# Designing a minibinder for a PTS EIIA type-2 domain

The target is a PTS EIIA type-2 domain-containing protein from Bacillota.

Target sequence: MNDTLICDELCELDLDVRSTDEFFEVMSKKAKDLGYVTEQFLSAIKKREQDYPTALPVKPYPVAIPHSDPINIVKQFIAPVRLKNAISWCEMANNDSILSVQIVFLLGFKREEGHVEILQLLLQNFQNEDTMESLLKAATKEEFLEIVKQMEGL

Starting binder: MERERIRRMAREAVREAEKYLDTGDKTIRGLYDQLKELLKDPEGDIIIALLKVYYVYIIIKIRSQ

The two are predicted to dock like this:
């Protein structure tokens, strides 16, 4: 009945991590324990982010969109996460550029072709500064999720 | 069908990025190089390609303002 990929149980408000490695360790364990990813997801997502950084310098603040190969995904998800403190994240396509990221969308797409439309929608919403600002200002996890789900819209 | 549509979008984004290579912008150069490399493989990762396509247009817009 709920068709959204936005995954409430993988949403984190003010997650306390110090690095991208720590972010992946925490989120991979949670996703594995809940049955969303394989055992190999952690090593794969770390390697993929190292090879293909995903931080985007959108306004009013940078956002990261890490994702793994579909083989490591058991159930599809979009995990919206706000970090307690912004952390350093390498800019997409520019290894010399480090961005200060506080909002992360961890992407678990099982099929490459089935999610092009939703990915396009997400990326378009990142250009809406009012929406992105409200994500940072959300006071509760419920408010944060509601804002994200309105972005998703389906 | 969707793979070929994204690959067409990627080829178009490469052409757009090429117009800005003489600016010396490292991000645009990176996007250009990486998309070209992805396109050499018919089985290339279309999710990565799509992300980079959108980033080409985002970064060009930012740099034009």
């Amino acid at each position: 009945m709920n068709d959204t990929l936005i995954c409430d149980e993988l949403c984190e408000l003010d997650l306390d991590v110090r690095s991208t490695d720590e972010f992946f360790e925490v989120m991979s364990k949670k996703a594995k324990d809940l049955g969303y990813v394989t055992e190999q997801f952690l090593s794969a997502i770390k390697k993929r982010e190292q090879d293909y950084p995903t931080a985007l310098p959108v306004k009013p603040y940078p956002v990261a969109i890490p994702h793994s190969d579909p083989i490591n995904i058991v159930k599809q998800f979009i995990a919206p996460v706000r970090l307690k403190n912004a952390i350093s994240w390498c800019e997409m396509a520019n290894n010399d550029s480090i961005l200060s990221v506080q909002i992360v969308f961890l992407l678990g797409f099982k099929r490459e072709e089935g999610h092009v439309e939703i990915l396009q929608l997400l990326l378009q919403n990142f250009q809406n500064e009012d929406t992105m600002e409200s994500l940072l200002k959300a006071a509760t996890k419920e408010e944060f999720l509601e804002i994200v789900k309105q972005m998703e819209g389906l | 069908m969707e793979r070929e549509r994204i690959r067409r979008m990627a080829r178009e984004a490469v052409r757009e990025a090429e117009k800005y290579l003489d600016t010396g912008d490292k991000t645009i150069r990176g996007l250009y190089d990486q998309l070209k490399e992805l396109l050499k493989d018919p089985e290339g990762d279309i999710i990565i390609a799509l992300l980079k396509v959108y980033y080409v247009y985002i970064i060009i817009k930012i740099r034009s303002q």

All structures and binding effects described here are computed, not measured.

## The binder's third helix

Round 1 makes two substitutions in helix 3, I47V and I48Q, and the pair is predicted to be binding-neutral. Binder V47 keeps the isoleucine's contact with target E112 but loses L119. Binder Q48 trades packing against target R48 and Y52 for packing and a hydrogen bond with H67. The template, meaning the best design so far, remains the starting binder.

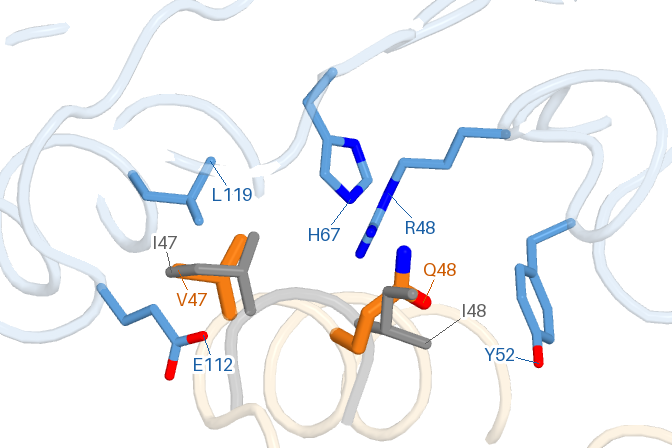
I47V and I48Q with target R48, Y52, H67, E112 and L119; old side chains are gray, new ones orange and target residues blue. Here and below, any dashes link polar atoms that lie close in one sampled model; the text counts only contacts that most of the models share.

In round 2, L51H with Y55F produces weaker predicted binding. In the template, L51 sits among the nonpolar target residues I65, M92, L119 and L123, while Y55 lies against target L56, P57, E91 and M92 and hydrogen-bonds to E91. Neither new side chain can be placed reliably. Burying a polar histidine and removing the tyrosine hydroxyl are both plausible costs, and neither change is kept.

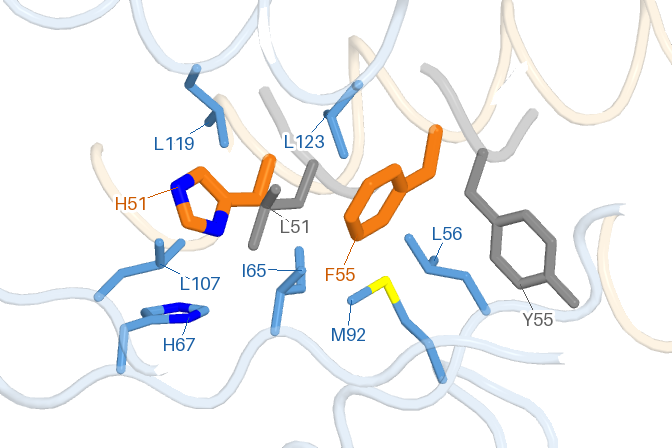
L51H and Y55F with target L56, I65, M92, L119 and L123.

Round 3 tests I47V alone, and its computed effect on binding is null. One methyl group shorter, valine again touches target E112 but not L119, so that contact appears dispensable here. The template keeps I47.

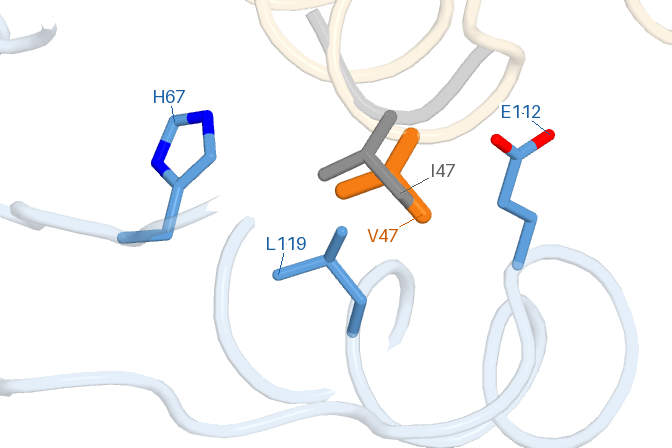
I47V with target H67, E112 and L119.

Judged against the template, I48E in round 4 confers improved predicted binding. Where isoleucine only rests against target R48 and Y52, glutamate forms a salt bridge with R48 and a hydrogen bond with H67. The glutamine of round 1 reaches only H67, which suggests that the gain comes from engaging both polar partners. E48 enters the template.

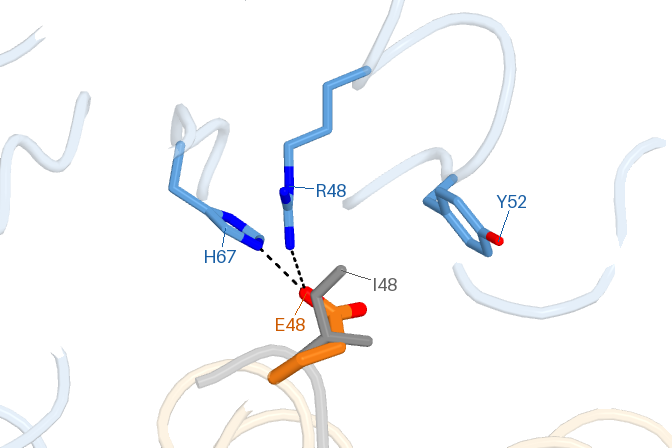
I48E with target R48, Y52 and H67.

Carrying E48S and K52Y in round 5, the binder is improved in modelled binding. Serine gives up the salt bridge yet hydrogen-bonds to both target R48 and H67. At binder position 52, a lysine that merely grazes target M92 becomes a ring that packs against it. Binder D45 also ceases to sit near the like-charged target D69. The credit cannot be divided, and both substitutions join the template.

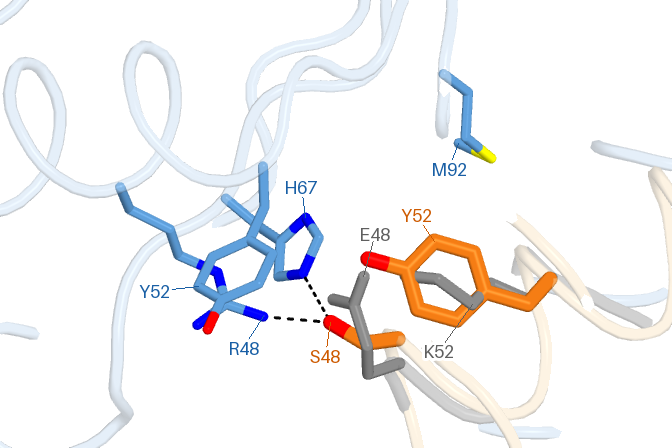
E48S and K52Y with target R48, Y52, H67 and M92.

As far as binding goes, Y54H in round 6 is predicted to be detrimental. Histidine preserves the packing on target L123 and the hydrogen bond to its backbone, but loses the tyrosine's contact with target L56 and hydrogen bond to Q127. The smaller ring probably cannot span this surface, and Y54 stays.

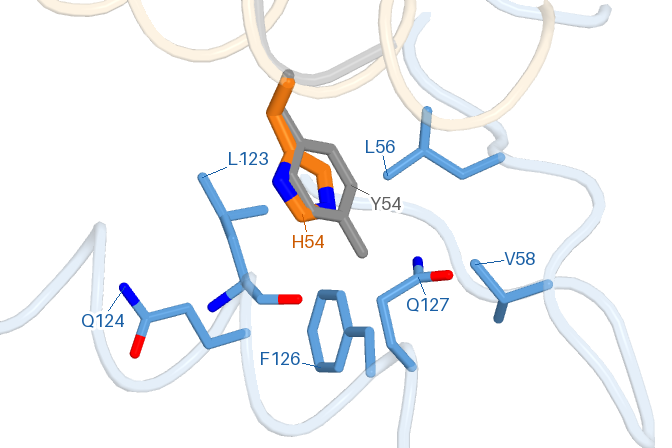
Y54H with target L56, L123 and Q127.

Round 7 combines L38F in helix 2 with I62R near the end of helix 3, and the pair is predicted to help binding. Neither residue at position 38 contacts the target consistently, nor does I62. The long arginine, however, donates a hydrogen bond to the backbone of target P57. This may explain the gain, although an indirect contribution from F38 is not excluded. Both are carried forward.

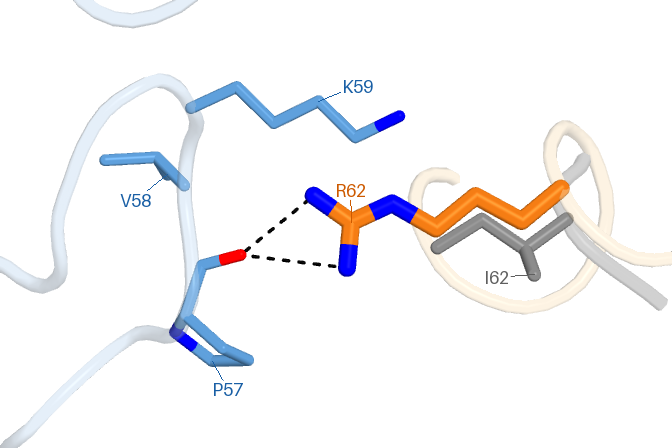
I62R with target P57, V58 and K59.

In round 8, S48I restores the starting residue and produces weaker computed binding. Hydrogen bonds to target R48 and H67 give way to packing on target R48 and Y52, and binder I47 loses contact with target F109. Like round 4, this suggests that the site prefers a polar partner. S48 is retained.

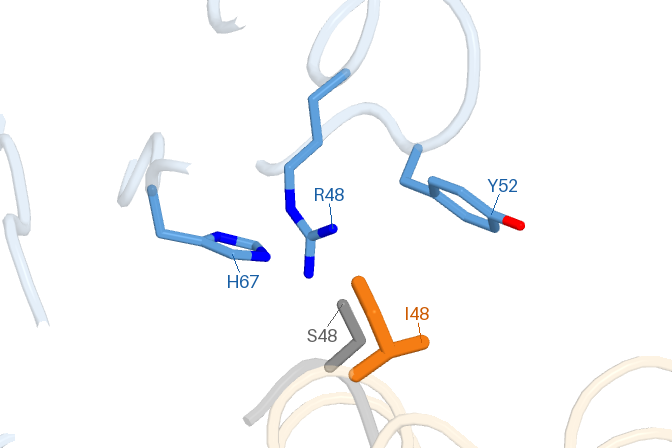
S48I with target R48, Y52 and H67.

## The flanking helices and the loop around target M92

Round 9 pairs R5Y in helix 1 with Q34F in helix 2, and the predicted effect on binding is null. Position 5 exchanges a hydrogen bond to target Q120 for packing on V116, while position 34 leans on target Y52 with either side chain. Binder Y52 also gains contact with target A93. The added packing brings no evident benefit, and the template stands.

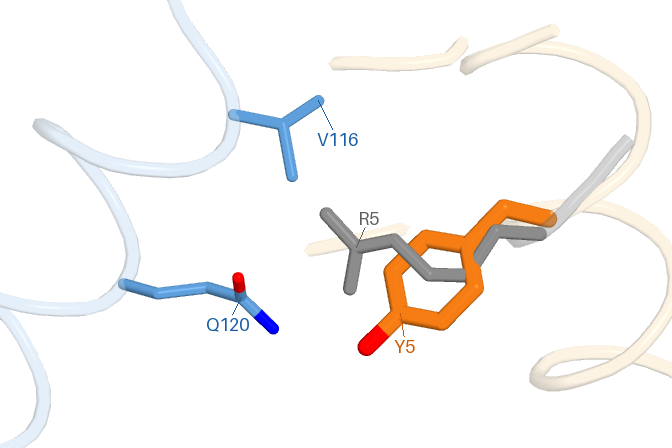
R5Y with target V116 and Q120.

Compared with the template, K26Y in round 10 confers diminished predicted binding. This helix 2 lysine forms a salt bridge with target D96, whereas tyrosine only brushes A93 and N94. A new hydrogen bond between binder D45 and target H67 apparently fails to offset the lost charge pair. K26 stays.

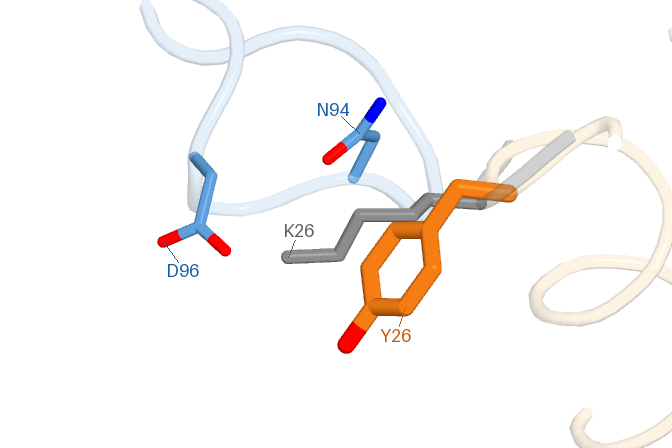
K26Y with target N94 and D96.

With R5D and Y52M in round 11, the binder is unchanged in computed binding. Aspartate loses the arginine's hydrogen bond to target Q120 and finds no stable partner, while methionine takes over the packing on target M92. Elsewhere, binder S48 loses its hydrogen bond to target R48, and binder M1 picks up contacts with target V116, E117 and Q120. The gains and losses may cancel, and neither substitution is adopted.

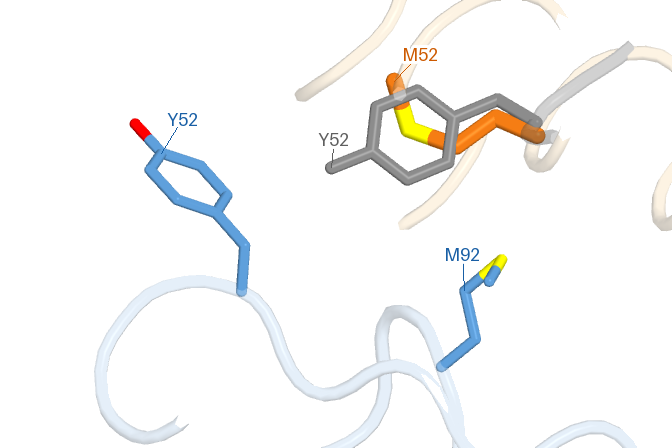
Binder Y52M with target Y52 and M92.

For binding, T27N in round 12 is expected to be detrimental. Threonine, on helix 2, hydrogen-bonds to target E91 and N94 and also packs against E91. Asparagine keeps only the hydrogen bond to E91, so shape seems to matter here as well as polarity. The template keeps T27.

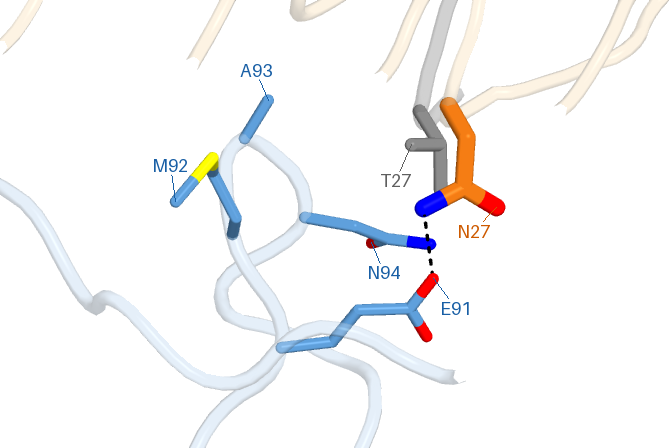
T27N with target E91, M92, A93 and N94.

## The nonpolar patch around target L119

Round 13 introduces E2L in helix 1 and L51V in helix 3, which together are predicted to hinder binding greatly. Binder L2 still touches target E113 and V116 but lacks the glutamate's hydrogen bond to the G114 backbone. Binder V51 reaches target I65 and M92 but no longer L119 or L123, and binder I47 loses contact with target H67. An underfilled hydrophobic site is a likely cause, although the two effects are not separated. The pair is discarded.

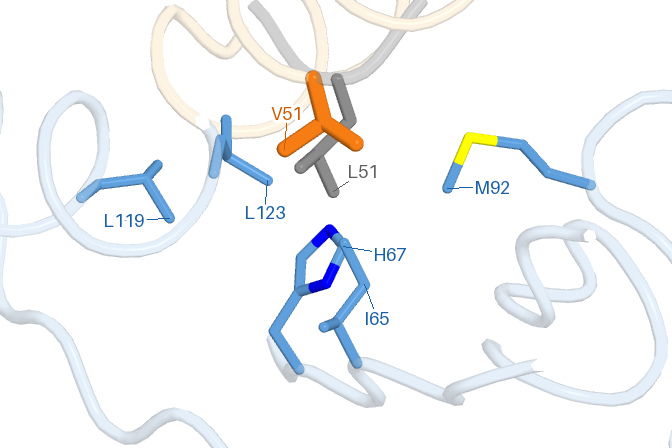
L51V with target I65, M92, L119 and L123.

In round 14, I47V with R62L produces weaker modelled binding. Valine keeps the current template's contacts with target H67 and F109 but loses L119, and leucine cannot make the arginine's hydrogen bond to the target P57 backbone. Because I47V is neutral in round 3, R62L is the likelier cause, though that test uses an earlier template. Neither is kept.

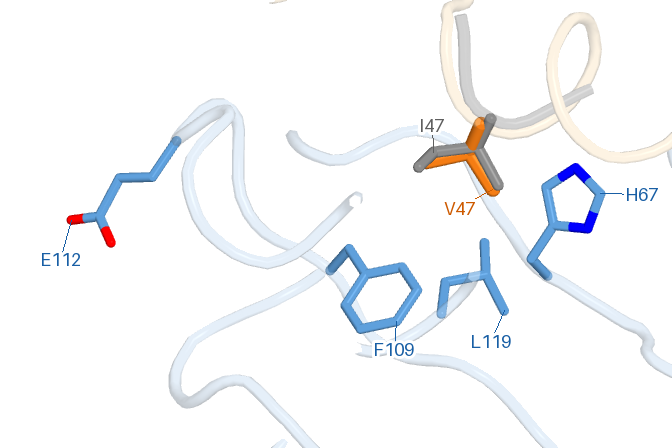
I47V with target H67, F109, E112 and L119.

Round 15 combines I6F in helix 1 with I47L, and the computed effect on binding is unfavorable. Position 6 still touches target V116, and position 47 still touches target H67, F109 and L119. The contacts therefore do not explain the result. Both isoleucines remain.

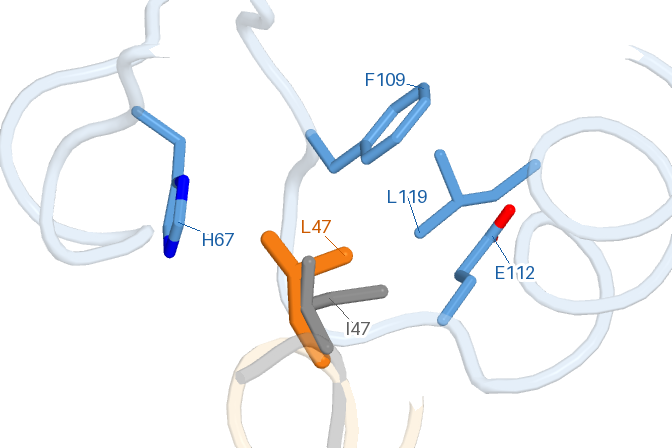
I47L with target H67, F109, E112 and L119.

Judged against the template, L50E in round 16 confers diminished predicted binding. This helix 3 leucine nestles against target V116, L119, Q120 and L123, whereas glutamate makes only a hydrogen bond to Q120. That bond probably cannot repay the lost packing and the cost of placing a charge on a largely nonpolar surface. L50 stays.

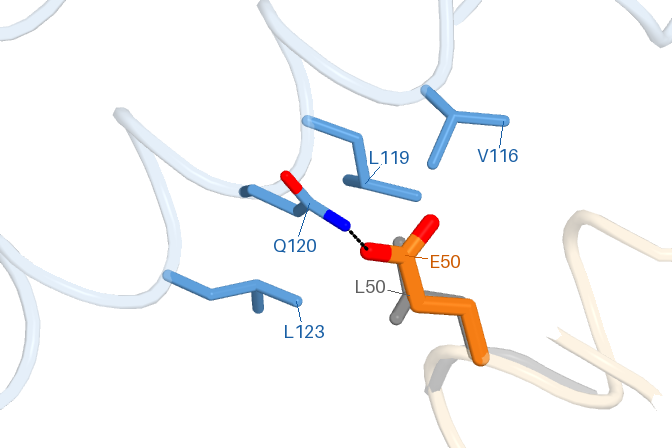
L50E with target V116, L119, Q120 and L123.

## The interface as a whole

The best design is the template from round 7, which differs from the start by L38F, I48S, K52Y and I62R. It is predicted to bind far better than the starting binder, and its interface is modelled with confidence.

Final binder: MERERIRRMAREAVREAEKYLDTGDKTIRGLYDQLKEFLKDPEGDIISALLYVYYVYIIIKRRSQ

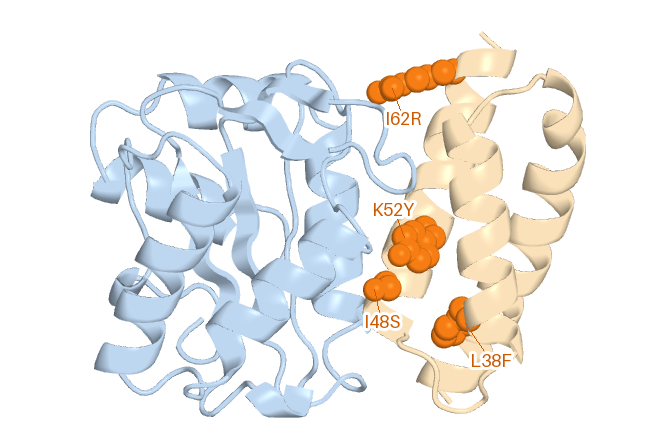
The final complex, with the target pale blue, the binder pale orange and the side chains that differ from the start as orange spheres.

The predictions favor a hydrophobic center on binder helix 3. Leucines at 50 and 51 together cover target I65, M92, V116, L119 and L123, with binder I47 alongside. Tyrosines at 54 and 55 combine broad packing with hydrogen bonds, while position 52 appears to accept tyrosine or methionine against target M92.

Around that center, they favor well-matched polar side chains on the binder: serine or glutamate at 48 for target R48 and H67, lysine at 26 for target D96, threonine at 27 for target E91 and N94, and probably arginine at 62 for the target P57 backbone. Binder positions 5 and 34 seem more permissive.

The predictions argue against replacing these matched polar residues with hydrophobic ones, putting a charge at 50, or shrinking the ring at 54. On the less direct evidence of paired substitutions, a shorter or polar side chain at 51 is also best avoided.